How can a small helical protein cover a patch of mostly greasy side chains while also satisfying the charges and backbone groups around it? That is the problem posed by this site on the sulfur reduction protein DsrE, from an unclassified Candidatus Bathyarchaeota archaeon.

The target sequence: MRCTAFHIGDYMGKMLILLCDSPFHHESVEHAIELTRNSIEKGHEVDIYLMMDGVYNPMISQSGEPFHMESISDQIKKLVAMGAEISGCRVCMELRGISEVDLPPGIDIGGIFDLSDSIAEADVVLSLTGAN

The starting design, an 85-residue minibinder: GSPSEEDKRLMEEVKNLYARLMGDDIFEGNEDKMEKTLRKMLEVAKKSPKVKILMKVIAEMLLEIFRFYYDRVVKVLEEILKELN

The two are predicted to dock like this:
């Protein structure tokens, strides 16, 4: 018996992750990446909505090479290649000076109204924030 | 309607109120109207767990936008977020 299918009931559907923490600031980003990878490998659909400081995570200018580390941005790109649907809040990005040229291919820029559709369609919604 | 249809209807209602807030209410700069619209959005959102999630995201975003411009509205948003926790 597969443990994840057992706990979800009729779940073979969609997970939505709300990610608010910036790269390398809090373990929640690493947990979101690991959860997403594992869930996709088990055949689930995963959407990630980046908001607040979470919109920094996919920025292409990040590099871990001076420290022999894989950047969060590179890990995000791998999730997109695995089929994760990743989008960022337009207002949050604009306030932070982030535009399409700062992002790798496959990261959508959307609004709260696009998020409402994702929330409505999700079987599970998980908020990973550093706030209380 | 079905539970998913009710969620869609409630989300549409919140989106319409959000459009009023960001349009006419802000254009007039009337914090009483802005507060009224926000509280109506909260009352709609309380009818469904999924709509509460949408409202929480809206409130967090609005705090970033308004934190230096509308002291009363910021306090209302903080109250809303406290209630939604």
């Amino acid at each position: 018996m597969r443990c994840t299918a057992f706990h979800i009931g009729d779940y073979m559907g969609k997970m939505l992750i709300l990610l608010c923490d910036s790269p390398f600031h809090h373990e929640s980003v690493e947990h979101a990446i690991e959860l997403t990878r594992n869930s996709i490998e088990k055949g689930h659909e995963v959407d990630i909505y980046l908001m607040m400081d979470g919109v920094y995570n996919p920025m292409i200018s990040q590099s871990g090479e001076p420290f022999h580390m894989e950047s969060i941005s590179d890990q995000i790109k791998k999730l997109v290649a695995m089929g994760a649907e990743i989008s960022g809040c337009r207002v949050c990005m604009e306030l932070r000076g982030i535009s399409e040229v700062d992002l790798p291919p496959g990261i959508d820029i959307g609004g709260i109204f696009d998020l409402s559709d994702s929330i409505a369609e999700a079987d599970v919604v998980l908020s990973l924030t550093g706030a209380n | 309607g079905s539970p998913s249809e009710e969620d869609k209807r409630l989300m549409e209602e919140v989106k319409n109120l959000y459009a009023r807030l960001m349009g006419d209410d802000i254009f007039e700069g009337n914090e009483d109207k802005m507060e009224k619209t926000l509280r109506k959005m909260l009352e709609v959102a309380k009818k469904s767990p999924k709509v509460k999630i949408l409202m929480k995201v809206i409130a967090e975003m609005l705090l970033e936008i308004f934190r230096f411009y509308y002291d009363r509205v910021v306090k209302v948003l903080e109250e809303i977020l406290k209630e939604l926790n």

All structures and binding outcomes here are computational estimates, and none has been measured. A script makes each mutant by applying swaps to the template, meaning the best design so far. Swapped residues always belong to the binder, which faces the target with its first and third helices.

## Mutant 1

Problem: L54, on the third helix, lies against target S116 and I119. What does L54->F do?

Solution: The mutant ranks about the same, and the template stays. F54 keeps both partners and also reaches target I112, so there seems to be room for a ring but little to gain from it.

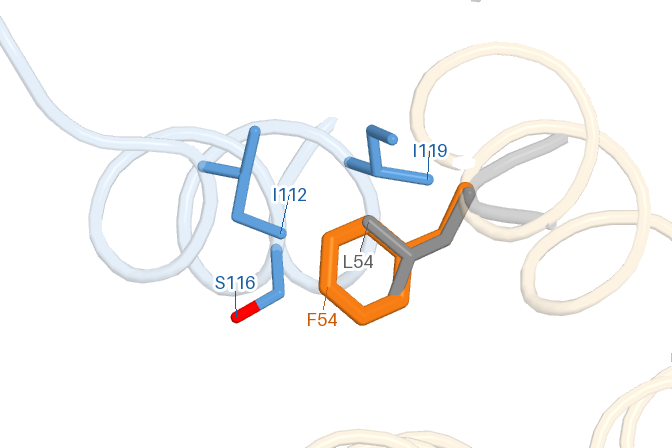
L54->F beside target I112, S116 and I119, with the old side chain gray, the new one orange and target residues blue. Throughout, dashed lines are the polar contacts of just the one model drawn; only those that persist from model to model count as bonds in the text.

## Mutant 2

Problem: K50 rests on target I119 and hydrogen-bonds to the backbone of I119, A120 and A122. L54 touches target S116 and I119, and I58 touches target I112. How do K50->L, L54->F and I58->L fare?

Solution: This mutant is predicted to bind more weakly and is dropped. L50 touches target I119 and A120, while F54 and L58 both meet target I112. Since L54->F alone is neutral, the likely cost is the loss of lysine's hydrogen bonds, though I58->L may contribute.

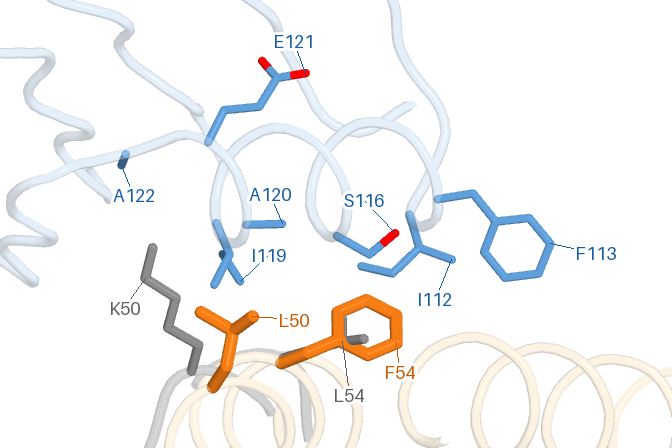
L54->F and K50->L near target I112, S116, I119, A120 and A122.

## Mutant 3

Problem: Y18 has no steady partner, I53 touches target I119 and V125, and E64 lies on target M52 while forming a salt bridge with R96. What follows from Y18->S, I53->V and E64->F?

Solution: The modelled interface deteriorates sharply, so the template stands. V53 loses target V125, and S18 has no lasting contact. F64 touches target M52 and L95, but that greasy contact may be a poor exchange for the charge pair.

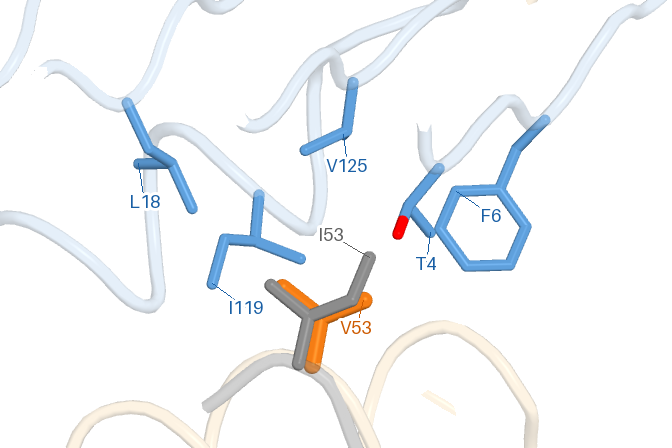
I53->V with target F6, L18, I119 and V125.

## Mutant 4

Problem: M11, on the first helix, touches target S116, I119 and A120. I58 meets target I112, and E64 meets target M52 and R96. What about M11->H, I58->L and E64->L?

Solution: The result is a poorer predicted binder and is not kept. H11 hydrogen-bonds to target S116, L58 retains I112, and L64 touches M52 and L95. The salt bridge disappears again, as does the hydrogen bond from binder K50 to target I119, and either loss could matter.

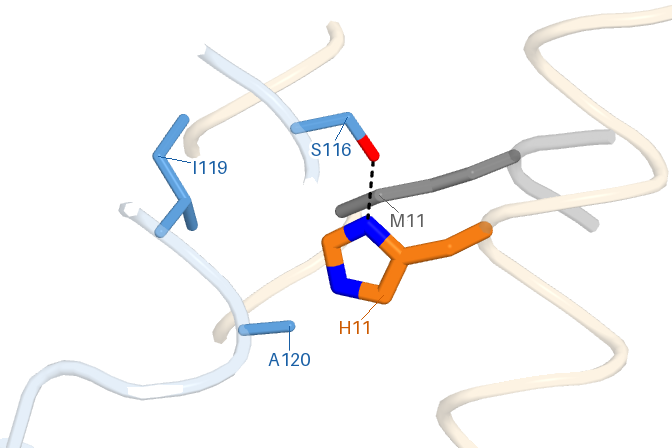
M11->H beside target S116, I119 and A120.

## Mutant 5

Problem: M11 covers target S116, I119 and A120, K15 leans on target F113, and I53 meets target I119 and V125. What happens with M11->W, K15->T and I53->V?

Solution: The mutant ranks far lower and is discarded. It cannot be placed reliably on the target, so its contacts offer no explanation. Tryptophan may be too bulky here, but that is a guess.

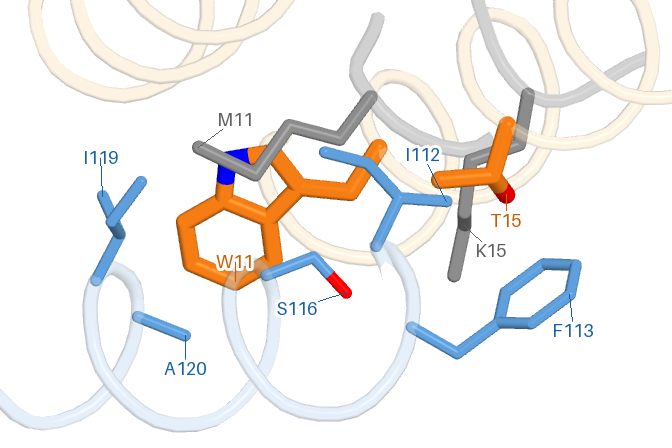
M11->W and K15->T with target F113, S116, I119 and A120.

## Mutant 6

Problem: I65, late in the third helix, touches target V91. Does I65->L make a difference?

Solution: The mutant is predicted to bind more tightly and becomes the template. L65 keeps target V91 and adds L95. Leucine branches farther from the backbone than isoleucine, which probably helps it span both hydrophobic residues.

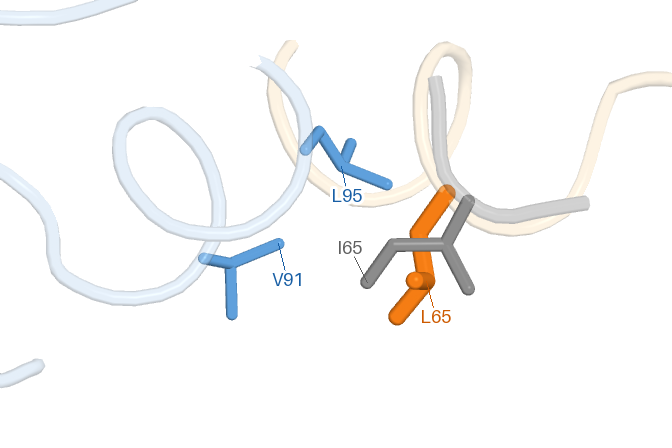
I65->L against target V91 and L95.

## Mutant 7

Problem: In this template, K15 touches target F113 and hydrogen-bonds to S116, Y18 rests on target I112, and L65 spans target V91 and L95. How do K15->R, Y18->G and L65->S fare?

Solution: Predicted binding is much weaker, and the template stays. R15 reproduces lysine's contacts, but G18 loses target I112 and S65 only grazes L95. Uncovering these hydrophobic residues is the likely cost, and glycine may also loosen the first helix.

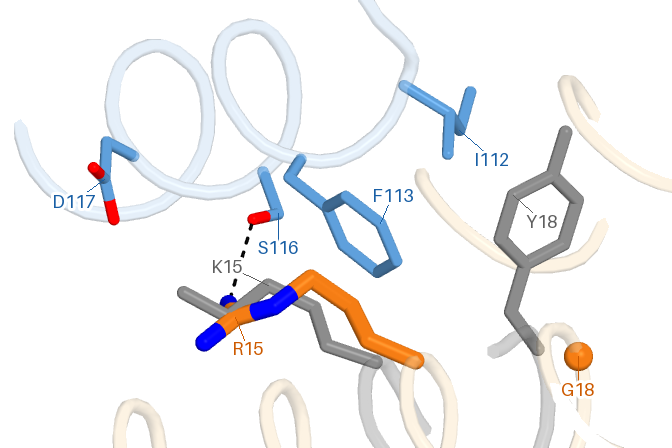
K15->R and Y18->G near target I112, F113 and S116.

## Mutant 8

Problem: P49 has no steady partner, V57 sits on target M51 and L115, and E64 engages target M52 and R96. What comes of P49->Y, V57->F and E64->D?

Solution: The mutant ranks lower and is set aside. Y49 brushes target V125, F57 keeps M51 but loses L115, and D64 preserves both contacts, including the salt bridge. Binder G1, P3 and K15 also lose interactions, suggesting that an added ring may nudge the binder out of position.

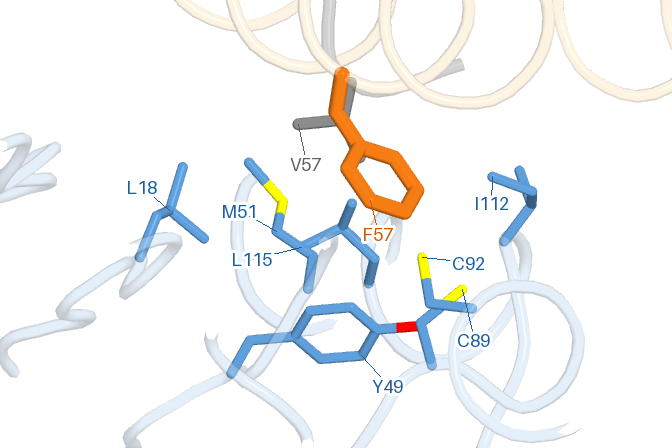
V57->F among target Y49, M51, I112 and L115.

## Mutant 9

Problem: On the first helix, K8 and E28 have no steady partners, while M11 touches target S116, I119 and A120. What do K8->R, M11->L and E28->N do?

Solution: The modelled interface improves, and all three swaps enter the template. R8 reaches target A120, L11 keeps I119 and A120, and N28 makes no lasting contact. Arginine's reach and leucine's lower flexibility may help. However, interactions with target S116 and D123 are lost, so the contacts do not fully explain the gain.

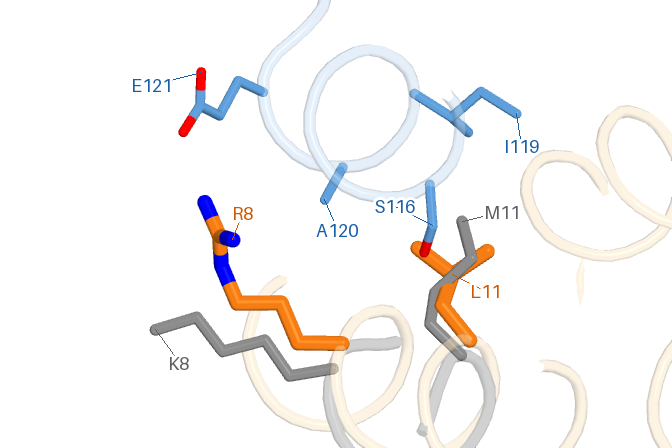
M11->L and K8->R beside target S116, I119, A120 and E121.

## Mutant 10

Problem: Y18 touches target I112, K50 bonds to the target backbone at I119, A120 and A122, and L65 covers target V91 and L95. What is the effect of Y18->L, K50->L and L65->F?

Solution: This is a far poorer predicted binder, and the template holds. No dependable bound arrangement emerges. Leucine cannot supply lysine's side-chain hydrogen bonds, which is one plausible cause, but the other swaps cannot be ruled out.

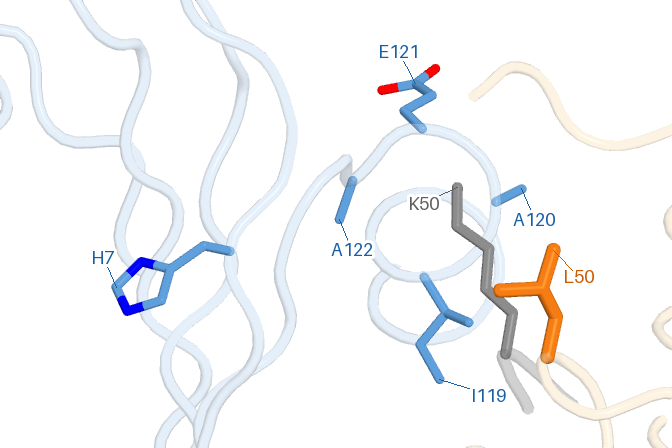
K50->L with target I119, A120, E121 and A122.

## Mutant 11

Problem: L11 meets target I119 and A120, I53 meets target I119 and V125, and E60 skims target M51 and M52. How do L11->I, I53->E and E60->D perform?

Solution: The mutant ranks much lower and is dropped. I11 keeps only target A120, D60 settles on M51, and E53 makes just glancing contact with L18, I119 and V125. Moving a carboxylate from water into that greasy patch is probably costly, and binder R8 also loses target A120.

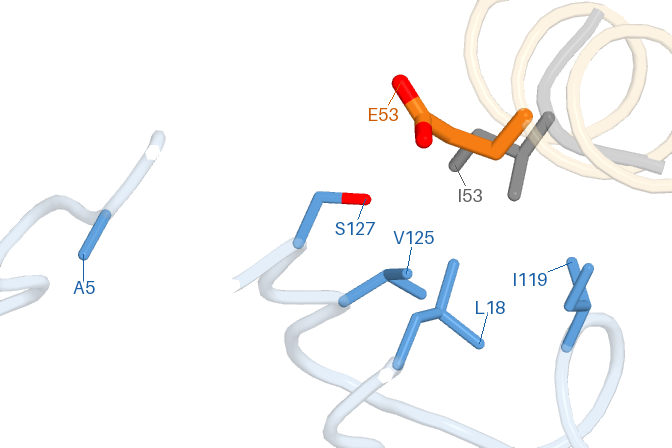
I53->E near target L18, I119 and V125.

## Mutant 12

Problem: K15 lies against target F113 and S116, I53 touches target I119 and V125, and E60 skims target M51 and M52. What follows from K15->A, I53->V and E60->P?

Solution: Predicted binding is essentially unchanged, so the template stays. A15 touches target I112 and F113, V53 meets F6, I8 and I119, and P60 grazes M52. Proline usually strains a helix, but gains such as a salt bridge from binder R8 to target E121 may compensate.

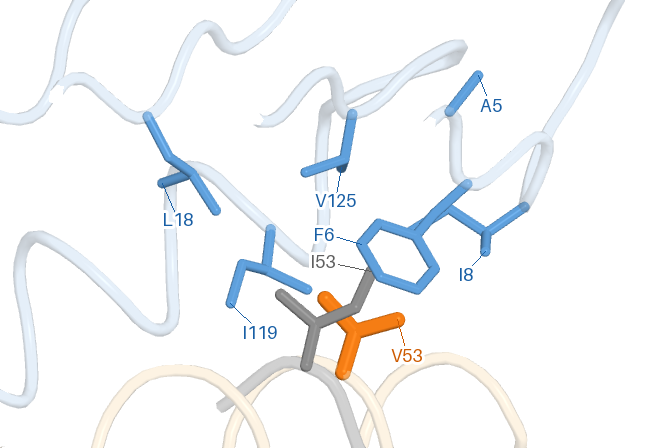
I53->V among target F6, I8, I119 and V125.

## Mutant 13

Problem: K15 touches target F113 and S116, K50 bonds to the target backbone around A120, and M61 rests on target C89 and V91. What about K15->G, K50->L and M61->K?

Solution: The mutant is predicted to bind far more weakly and is discarded. Its placement is too uncertain to read contacts from. Each swap could plausibly hurt: glycine destabilizes helices, L50 forfeits hydrogen bonds, and K61 brings charge to a nonpolar surface.

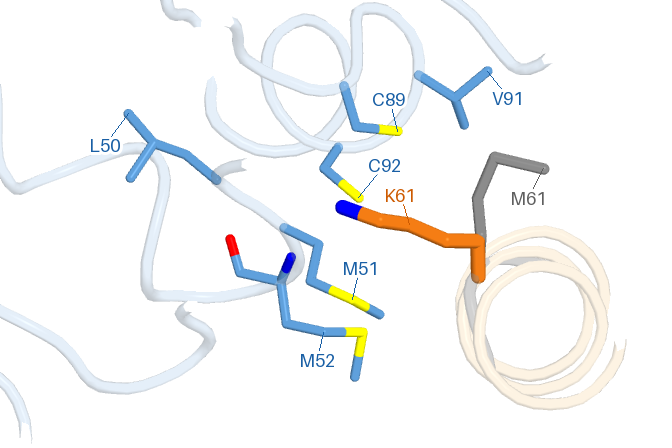
M61->K, laid onto the earlier design's pose, near target M51, C89, V91 and C92.

## Mutant 14

Problem: K15 touches target F113 and S116, K52 has no steady partner, and V57 sits on target M51 and L115. What happens with K15->T, K52->R and V57->A?

Solution: The mutant ranks higher and becomes the template. T15 keeps target F113, A57 keeps M51, and R52 has no lasting contact. Binder L54 regains target S116, and binder M61 regains target I112. A small, helix-friendly alanine may let its neighbors settle closer, though no mutant isolates that swap.

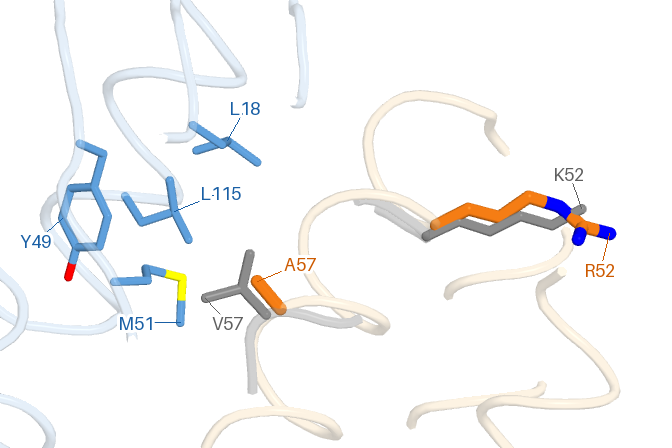
V57->A and K52->R with target L18, Y49, M51 and L115.

## Mutant 15

Problem: M61 now touches target C89, V91 and I112, while P49 and L62 have no steady partners. What do P49->Q, M61->I and L62->G do?

Solution: The ranking hardly moves, and the template is retained. I61 meets target M51, V91 and C92, while Q49 and G62 stay out of steady contact. Another hydrophobic side chain can apparently stand in for methionine.

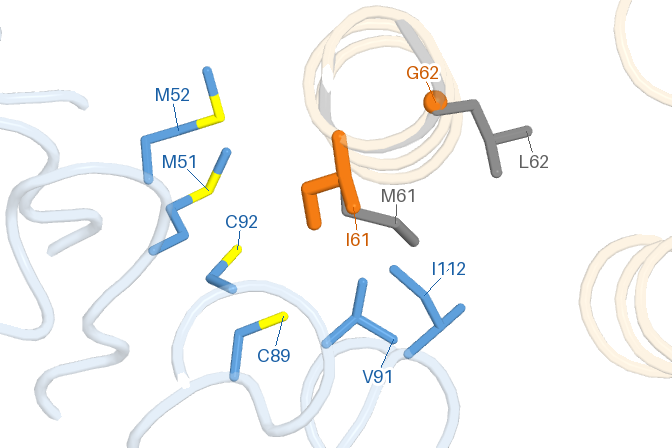
M61->I and L62->G near target M51, C89, V91 and C92.

## Mutant 16

Problem: E60 grazes target M52, M61 touches target C89, V91 and I112, and Y69, in a binder loop, has no steady partner. How do E60->D, M61->I and Y69->T fare?

Solution: This is a comparable predicted binder and does not replace the template. D60 rests on target M52, I61 meets M51, C89, V91 and C92, and T69 finds no lasting partner. Isoleucine again seems acceptable, but the added contacts bring no clear advantage.

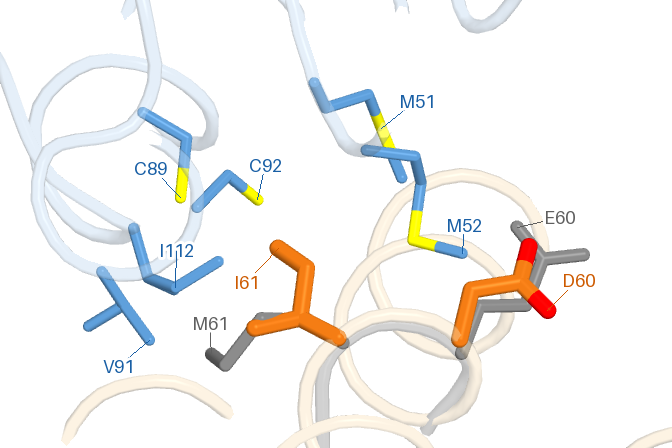
M61->I and E60->D beside target M51, M52, C89, V91 and C92.

## Mutant 17

Problem: A19, on the first helix, only brushes target F113. Does A19->R make a difference?

Solution: The modelled interface is about as good as before, and the template stays. R19 lies against target F113, but the contact may only just repay the cost of ordering a long, flexible side chain.

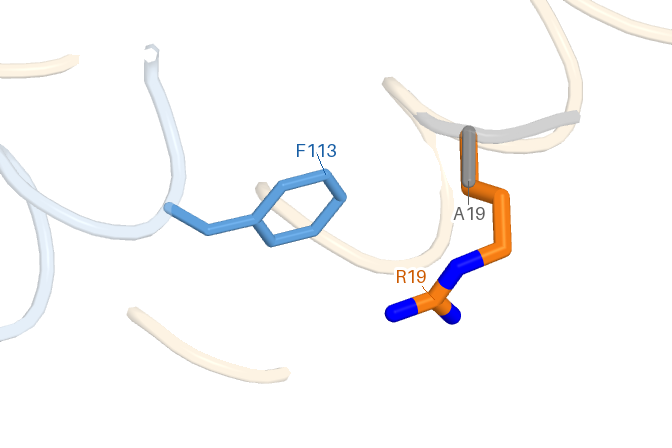
A19->R beside target F113.

## Mutant 18

Problem: L11 touches target I119 and A120, T15 touches target F113, and M55 has no steady partner. What comes of L11->M and T15->K, which restore starting residues, together with M55->F?

Solution: The modelled interface deteriorates, and the swaps are not kept. M11 and K15 both add target S116, while F55 makes no steady contact. Binder E64 now sits near the like-charged target D53, so repulsion may contribute, but the responsible swap is unclear.

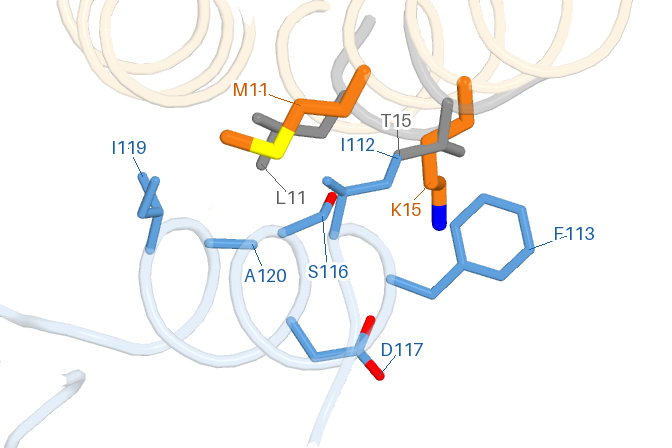
L11->M and T15->K with target F113, S116, I119 and A120.

## What the target wants from a binder

The best design is mutant 14, which ranks far higher than the start and has a confidently predicted interface. It carries K8->R, M11->L, K15->T, E28->N, K52->R, V57->A and I65->L.

Its sequence: GSPSEEDRRLLEEVTNLYARLMGDDIFNGNEDKMEKTLRKMLEVAKKSPKVRILMKAIAEMLLELFRFYYDRVVKVLEEILKELN

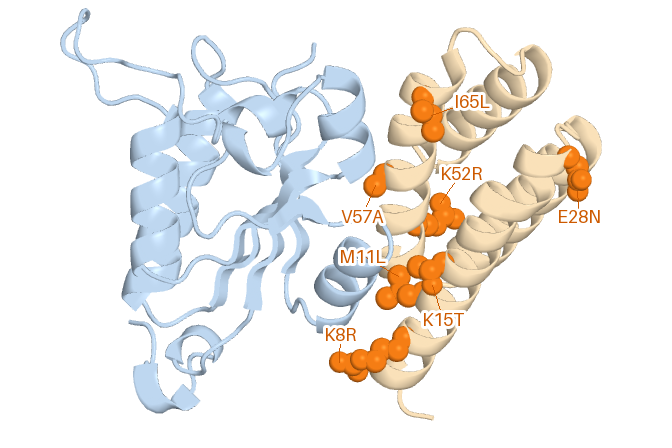
The whole final complex, with the target pale blue, the binder pale orange and side chains that differ from the start as orange spheres.

The predictions favor a hydrophobic face along the binder's third helix: I53 on target V125, L54 on target L115, S116 and I119, I58 on target I112, and M61 on target C89, V91 and I112. Phenylalanine at 54 and isoleucine at 61 appear tolerated. Position 57 seems to suit a small residue against target M51. Leucine at 65, spanning target V91 and L95, is the only gain traced to a single swap.

Polar anchors flank this face. Binder K50 hydrogen-bonds to the target backbone at I119, A120 and A122, and binder E64 pairs with target R96. Every mutant that replaces either ranks lower, although always alongside other swaps. On the first helix, the favored design places R8 and L11 by target A120, T15 on target F113 and Y18 on target I112.

With the same caution about combined swaps, the predictions argue against charge at binder positions 53 and 61, large rings at 11 and 57, serine or phenylalanine at 65, and glycine at 15 or 18. They tend to favor side chains that fit the surface over larger ones that merely reach more of it.